The binder covers a mostly helical surface of a Rap1a immunity protein domain-containing protein from Chromohalobacter. Aromatic and aliphatic side chains line this surface, alongside small glycines, charged residues and adjoining loops.

Target sequence: MVGEKRHGIRQAWGVALIVGLGLGGGGNAWGYFYNGADLLDFQQHYQQFRDGKAYDTSKFFTYTGYVLGVFDRLEAEESICAPGDIQGRDVLNDVAHYLDNTPGSWNDAASDVVTDALQDAYACQ

Starting minibinder, 63 residues long: SRREKFRRMIELIAEVLELLKKIQEGQAANAKYGATPASEAGIERLLEQLQETVDEFEELLEA

In silico complex, binder last:
Amino acid sequence: MVGEKRHGIRQAWGVALIVGLGLGGGGNAWGYFYNGADLLDFQQHYQQFRDGKAYDTSKFFTYTGYVLGVFDRLEAEESICAPGDIQGRDVLNDVAHYLDNTPGSWNDAASDVVTDALQDAYACQ
Amino acid sequence: SRREKFRRMIELIAEVLELLKKIQEGQAANAKYGATPASEAGIERLLEQLQETVDEFEELLEA
């Protein structure tokens, strides 16, 4: 059941997304100058994936790539102290929760929002 | 290890975006020059690769 829904949904969204990316100006819309509201839009597609619903593949992978990229950077800088057994879904879900609960952040730079979310969730003692 | 898993996830994201670009290029060529059985098979192979890449990412995400 899940596999059939995932395959059909992903194929349909993947095709629609390819057309949208071609029309959307060269695939750079997700590459810089995102704010928290942009990230919230992408995060909604991550949540649709979690719920077994149709989702936009480009937005889903933009959200996951953005958050995990910032997480990787903050770990390398030792700016956060995540548990050793943390999983990617935990990181993605913690940022999603932060976004949903901090509307004041939606006009901030997406990188600052993700940084603030991760430092709030994984504060070093 | 967590580092290897997260690195693999980032690599898969990059691969998805590259495959989407290649599929877009193939679809644009078909729109411009007309689709052929060969060009349709090529896009179908790219779509299969895309699905396999997304499936691997989803497995890592759920693990």

Every structure and outcome described here is computed rather than measured.

At the start, the binder's first helix lays Phe6, Met9, Ile13 and Val16 along the target's stretch from Phe61 to Phe71. Its second helix brings in Val54, Phe57 and Leu61, and salt bridges form near both ends of the chain. Each mutant is compared with the parent sequence, meaning the best design so far, and only improvements are carried forward.

## Glu58 to glutamine

Is E58Q better, worse or a tie? It is a predicted tie. On the second helix, Glu58 rests against target Phe49 and hydrogen-bonds to target Tyr55. Glutamine keeps only the Phe49 contact, but the binder shifts and its Lys5 gains a hydrogen bond to target Gln87, which may compensate.

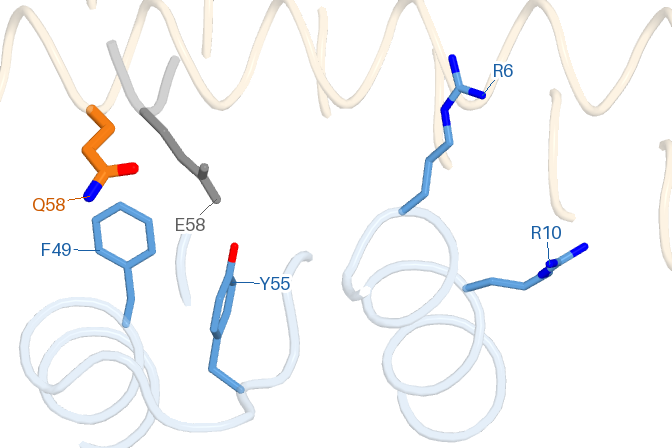
E58Q near target Phe49 and Tyr55, with the old side chain gray, the new one orange and target residues blue. Only one of the repeated predictions is pictured each time, with dashes for its possible hydrogen bonds; some don't hold up in repeat predictions, and the text doesn't count them.

## Phe57 to leucine

Can I order F57L without worrying about losing binding? No, predicted binding drops. Phe57, on the second helix, sits against target Phe60, Phe61 and Thr64. The mutant cannot be placed reliably, so its contacts are unknown, but leucine plausibly fits this aromatic patch less well than a flat ring.

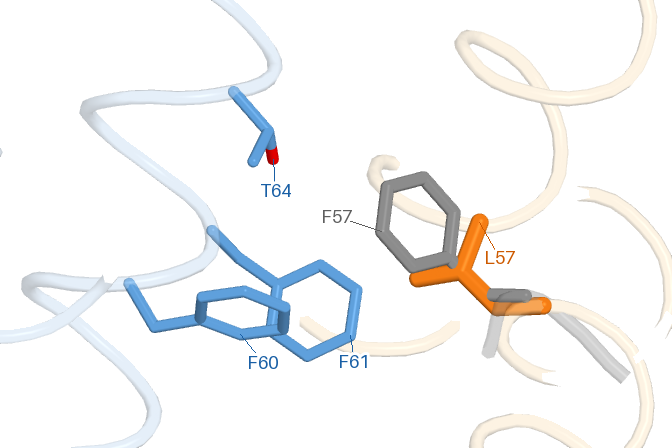
F57L laid onto the parent's pose, with target Phe60, Phe61 and Thr64.

## Glu62 to aspartate

Does E62D help, hurt or make no difference? It helps predicted binding greatly, and this mutant becomes the parent sequence. At the end of the second helix, Glu62 forms a salt bridge with target Arg50. Aspartate pairs with both Arg50 and Arg89, while its backbone hydrogen bond moves from target Arg89 to Gln87. As the binder resettles, its Met9 meets target Gly88 and its Val54 meets target Phe49. The shorter acid seems better placed between the arginines.

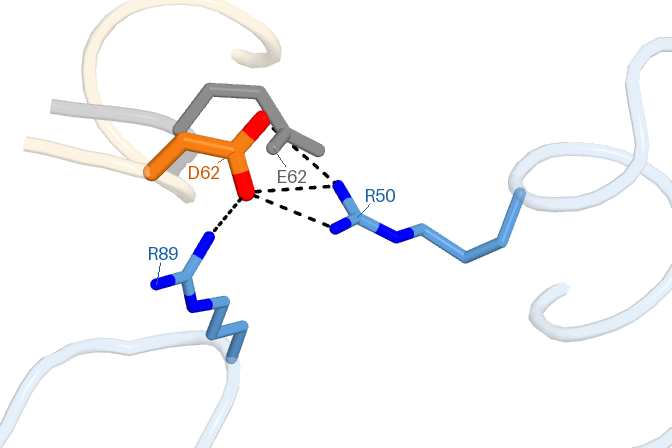
E62D with target Arg50 and Arg89, the old binder laid onto the new pose.

## Phe57 to tryptophan

How does F57W affect recognition of the target? Recognition is predicted to suffer badly. No trustworthy pose emerges to show what replaces the packing against target Phe60, Phe61 and Thr64. Since both smaller leucine and larger tryptophan lose ground, the site probably selects for phenylalanine's size and shape.

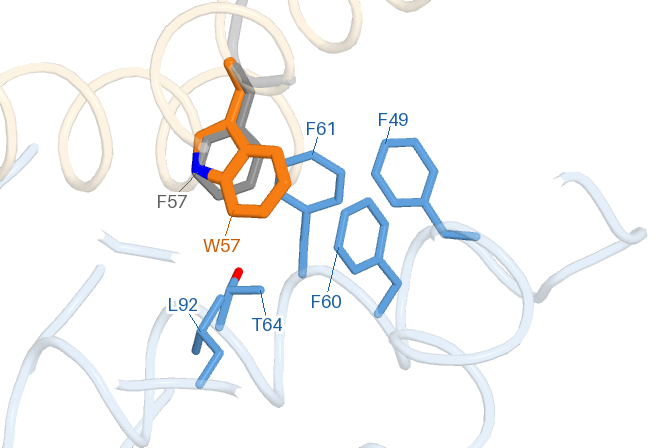
F57W laid onto the parent's pose, among target Phe49, Phe60, Phe61, Thr64 and Leu92.

## Ala63 to arginine

Better, worse or tie: which describes A63R? Worse, by prediction. The binder's last residue hydrogen-bonds to target Gln87 through its backbone either way, so arginine adds no contact. The pose moves and binder Val54 parts from target Phe49. A positive charge may be unwelcome so near the target's arginines.

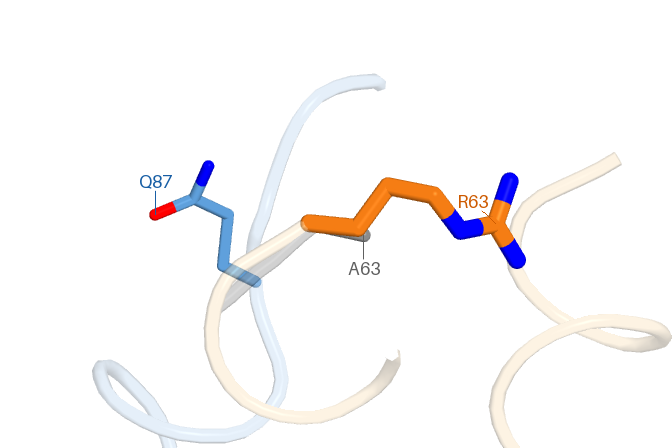
A63R beside target Gln87, the old binder laid onto the new pose.

## Val16 to glycine

Can I order V16G and expect to keep binding? Yes, binding is predicted to improve, and the edit joins the parent sequence. Val16, on the first helix, leans on target Phe61, which glycine hardly reaches. The binder shifts, bringing its Leu17 onto target Phe61 and its Leu50 onto target Thr57, although its Phe57 leaves Phe61. Glycine usually destabilizes helices, but here the freed space may let neighbors settle better.

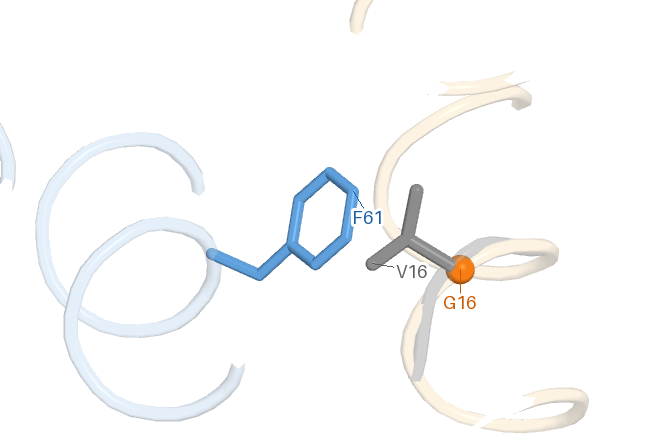
V16G beside target Phe61, the old binder laid onto the new pose.

## Leu50 to isoleucine

Is L50I helpful, harmful or neutral? It hurts predicted binding. From the second helix, Leu50 contacts target Leu17, Thr57 and Phe61, whereas isoleucine only grazes Thr57 in a shifted pose. Branching closer to the backbone apparently puts the same bulk in a less useful place.

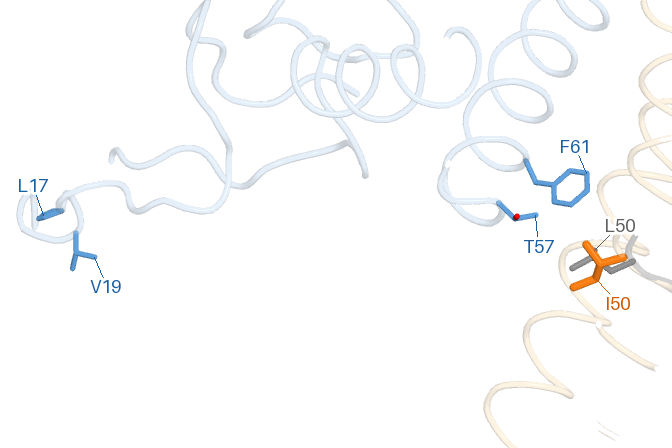
L50I with target Leu17, Val19, Thr57 and Phe61.

## Leu61 to aspartate

What does L61D do to recognition? Modelled recognition falls sharply. Leu61, late in the second helix, nestles against target Arg50, Gly88, Arg89 and Leu92. Aspartate gains a salt bridge with Arg50 and a hydrogen bond to target Tyr46, but gives up Gly88 and Leu92. The pose shifts, and binder Asp62 loses its backbone bond to target Gln87. The new polar contacts probably cannot repay the cost of burying a charge and losing nonpolar packing.

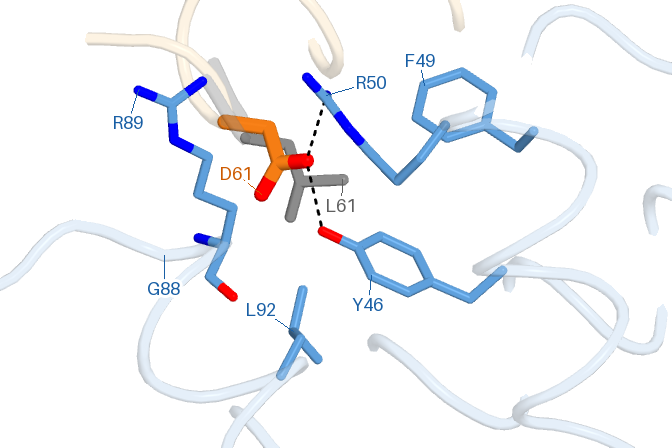
L61D among target Tyr46, Phe49, Arg50, Gly88, Arg89 and Leu92.

## Leu20 to methionine

Does L20M come out better, worse or tied? It is computed to be worse. On the first helix, Leu20 touches target Val19, Thr57, Ser58 and Phe61. Methionine retains only Thr57 and Ser58, and binder Met9 loses target Gly88. A longer, more flexible chain may sit less well here.

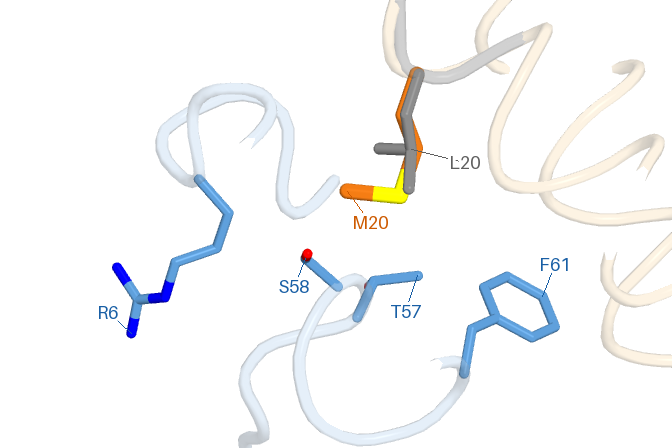
L20M with target Thr57, Ser58 and Phe61, the old binder laid onto the new pose.

## Glu58 to alanine

Can I order E58A without sacrificing binding? Yes, binding is expected to hold steady. Alanine still meets target Phe49, as glutamate does, suggesting that the acid group contributes little.

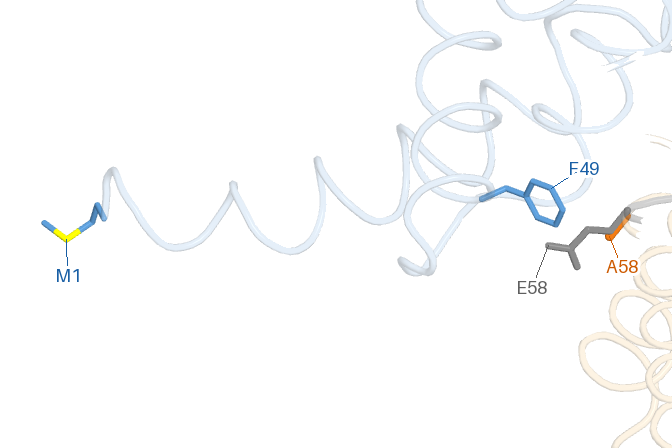
E58A with target Met1 and Phe49.

## Ile13 to glutamate

Does I13E help, hurt or leave things unchanged? It hurts predicted binding severely. Ile13, on the first helix, covers target Phe61, Thr64 and Gly65. Glutamate loses Thr64 and puts a charge against a largely nonpolar patch, the likely source of the penalty. A new salt bridge from binder Arg7 to target Asp72 does not rescue the mutant.

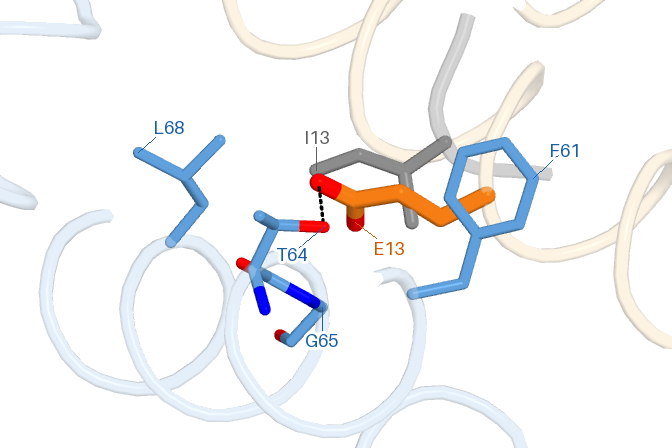
I13E facing target Phe61, Thr64, Gly65 and Leu68.

## Glu48 to glutamine

Could you explain how E48Q affects recognition? Predicted recognition is essentially the same. Neither side chain at this second-helix position makes lasting contact with the target, which probably explains why removing the charge matters little.

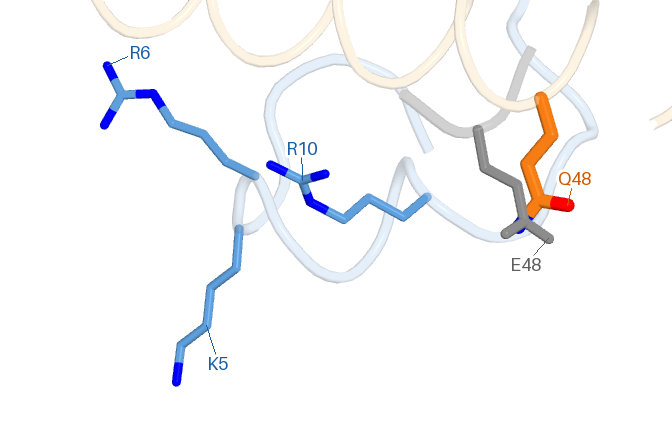
E48Q with target Lys5, Arg6 and Arg10.

## Glu48 to isoleucine

Should E48I be tagged better, worse or a tie? The prediction is a tie. Like glutamate, isoleucine finds no stable partner on the target, so the added hydrophobic surface seems to go unused.

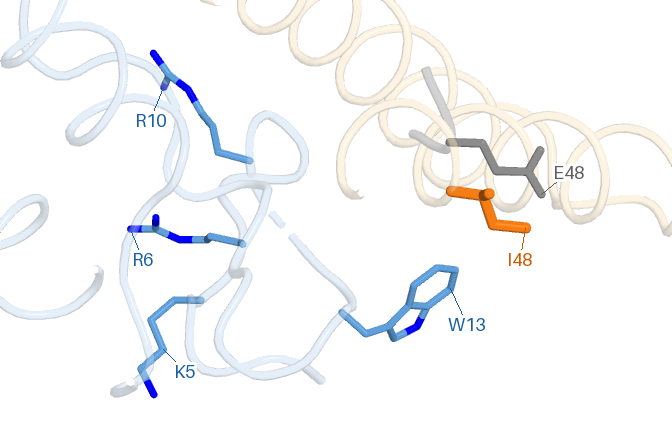
E48I with target Lys5, Arg6, Arg10 and Trp13.

## Leu20 to valine

Can I order L20V without fear of weaker binding? Yes, modelled binding improves, and the edit enters the parent sequence. Valine keeps target Val19 and Thr57 while releasing Ser58 and Phe61, and binder Phe6 loses target Leu68. These losses do not explain the gain, though the contrast with methionine suggests that a compact side chain fits best.

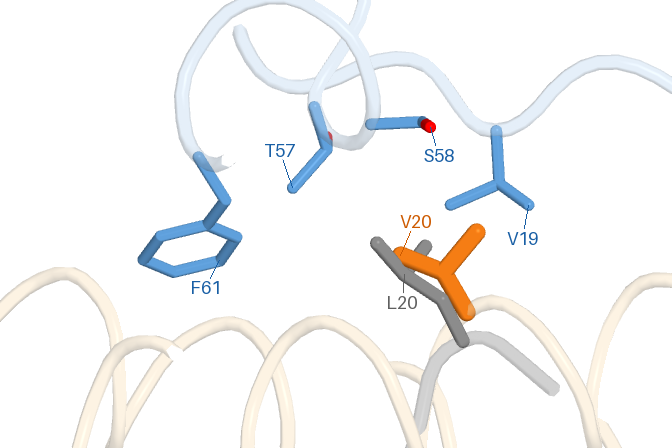
L20V with target Val19, Thr57, Ser58 and Phe61.

## Gln27 to arginine

Would you rate Q27R helpful, harmful or neutral? It is predicted to be neutral. Gln27, on the first helix, lies against target Leu21, while arginine instead hydrogen-bonds to the backbone of target Val19. One loop contact appears to substitute for the other.

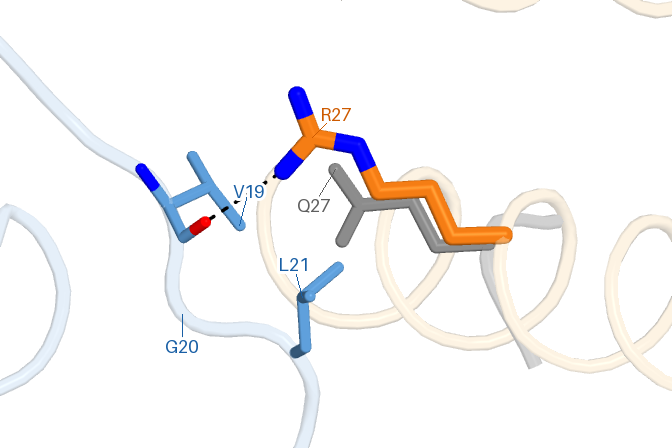
Q27R beside target Val19, Gly20 and Leu21.

## Gln51 to histidine

What effect does Q51H have on recognition? Computed recognition barely changes. This second-helix position trades packing on target Leu17 for packing and a hydrogen bond with target Trp13, and the binder's own Leu17 reaches target Ser58. The exchange seems roughly even.

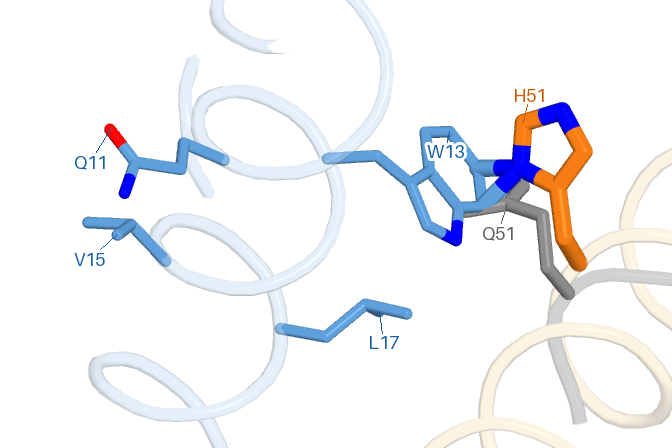
Q51H with target Gln11, Trp13, Val15 and Leu17.

## Val54 to isoleucine

Is the V54I mutant better, worse or level? It is level in the predictions. On the second helix, isoleucine keeps valine's contacts with target Phe49 and Phe61 but loses target Leu17. Binder Gln24 gains target Val19 and Gly20, while binder Val20 and Leu50 leave target Thr57, so gains and losses may cancel.

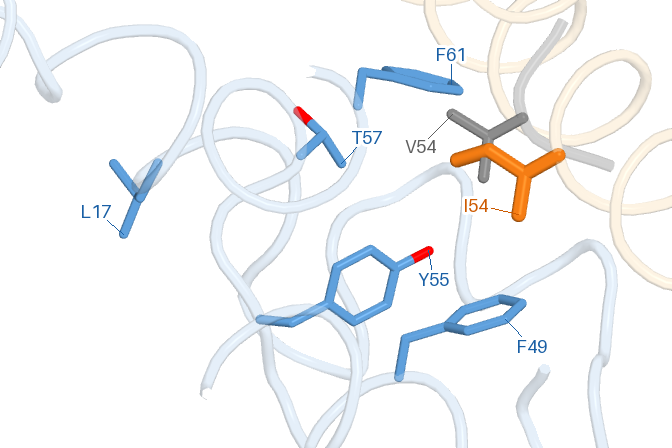
V54I among target Leu17, Phe49, Tyr55, Thr57 and Phe61.

## Glu58 to valine

Can I order E58V and still keep binding? Yes, predicted binding holds steady. Valine preserves the contact with target Phe49 while packing elsewhere reshuffles. Glutamine, alanine and valine all match glutamate here, so the position appears tolerant.

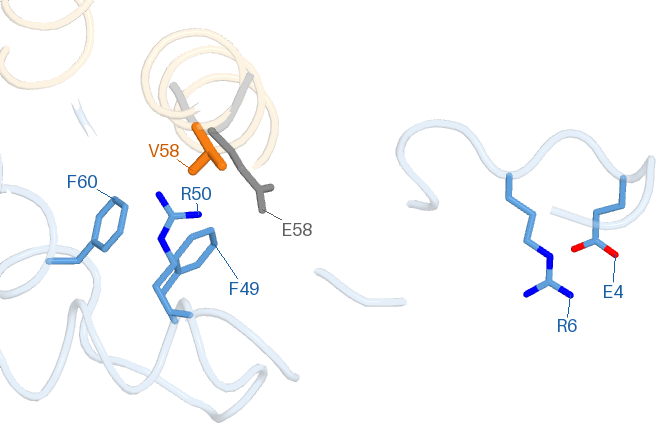
E58V near target Phe49, Arg50 and Phe60.

## Ile13 to alanine

Does I13A help, hurt or do neither? It helps predicted binding and is carried forward. Alanine stays on target Phe61 but no longer reaches Thr64 or Gly65. Binder Phe6 picks up target Leu68 and Ile86, and binder Arg7 meets target Asp72. A small nonpolar side chain may let the helix seat better without the charge penalty suggested by glutamate.

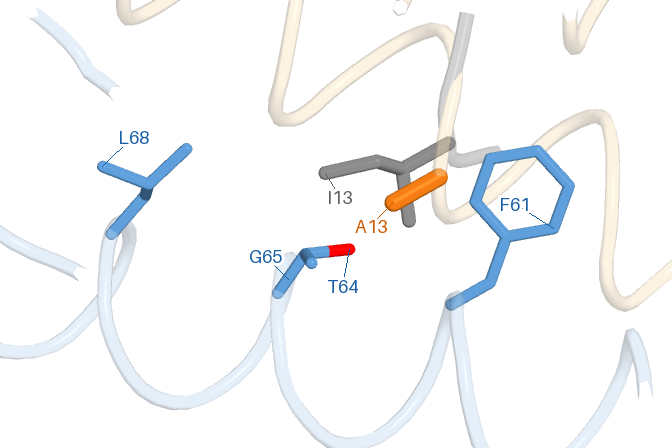
I13A facing target Phe61, Thr64, Gly65 and Leu68.

## The resulting design

The best design overall combines E62D, V16G, L20V and I13A, and is predicted to bind far better than the start.

Final sequence: SRREKFRRMIELAAEGLELVKKIQEGQAANAKYGATPASEAGIERLLEQLQETVDEFEELLDA

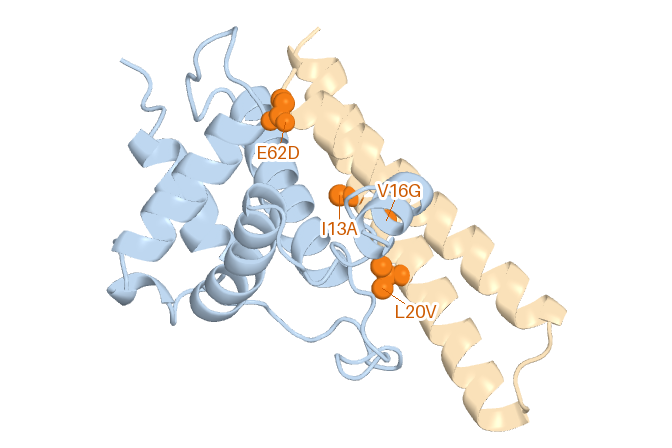
The final complex, with the target pale blue, the binder pale orange and side chains that differ from the start as orange spheres.

## What this target wants

The predictions favor a closely fitted hydrophobic face on the binder's second helix. Position 57 prefers phenylalanine to leucine or tryptophan against target Phe60, Phe61 and Thr64. Position 50 prefers leucine to isoleucine, and position 61 strongly prefers leucine to aspartate. An acid belongs next door, where binder Asp62 pairs with target Arg50 and Arg89.

On the first helix, the predictions favor small, uncharged residues: Ala13, Gly16 and Val20, facing the region around target Phe61 and Thr57. Binder Phe6, Met9 and Ile10 gather on target Leu68, while binder Arg2 and Arg7 form salt bridges with target Glu75 and Asp72, respectively, though no mutant tests these positions.

Binder positions 27, 48, 51, 54 and 58 accept the edits tried with little predicted effect. The choices to avoid are an acid at 13 or 61, methionine at 20, arginine at 63, and a change of side-chain shape at 50 or 57.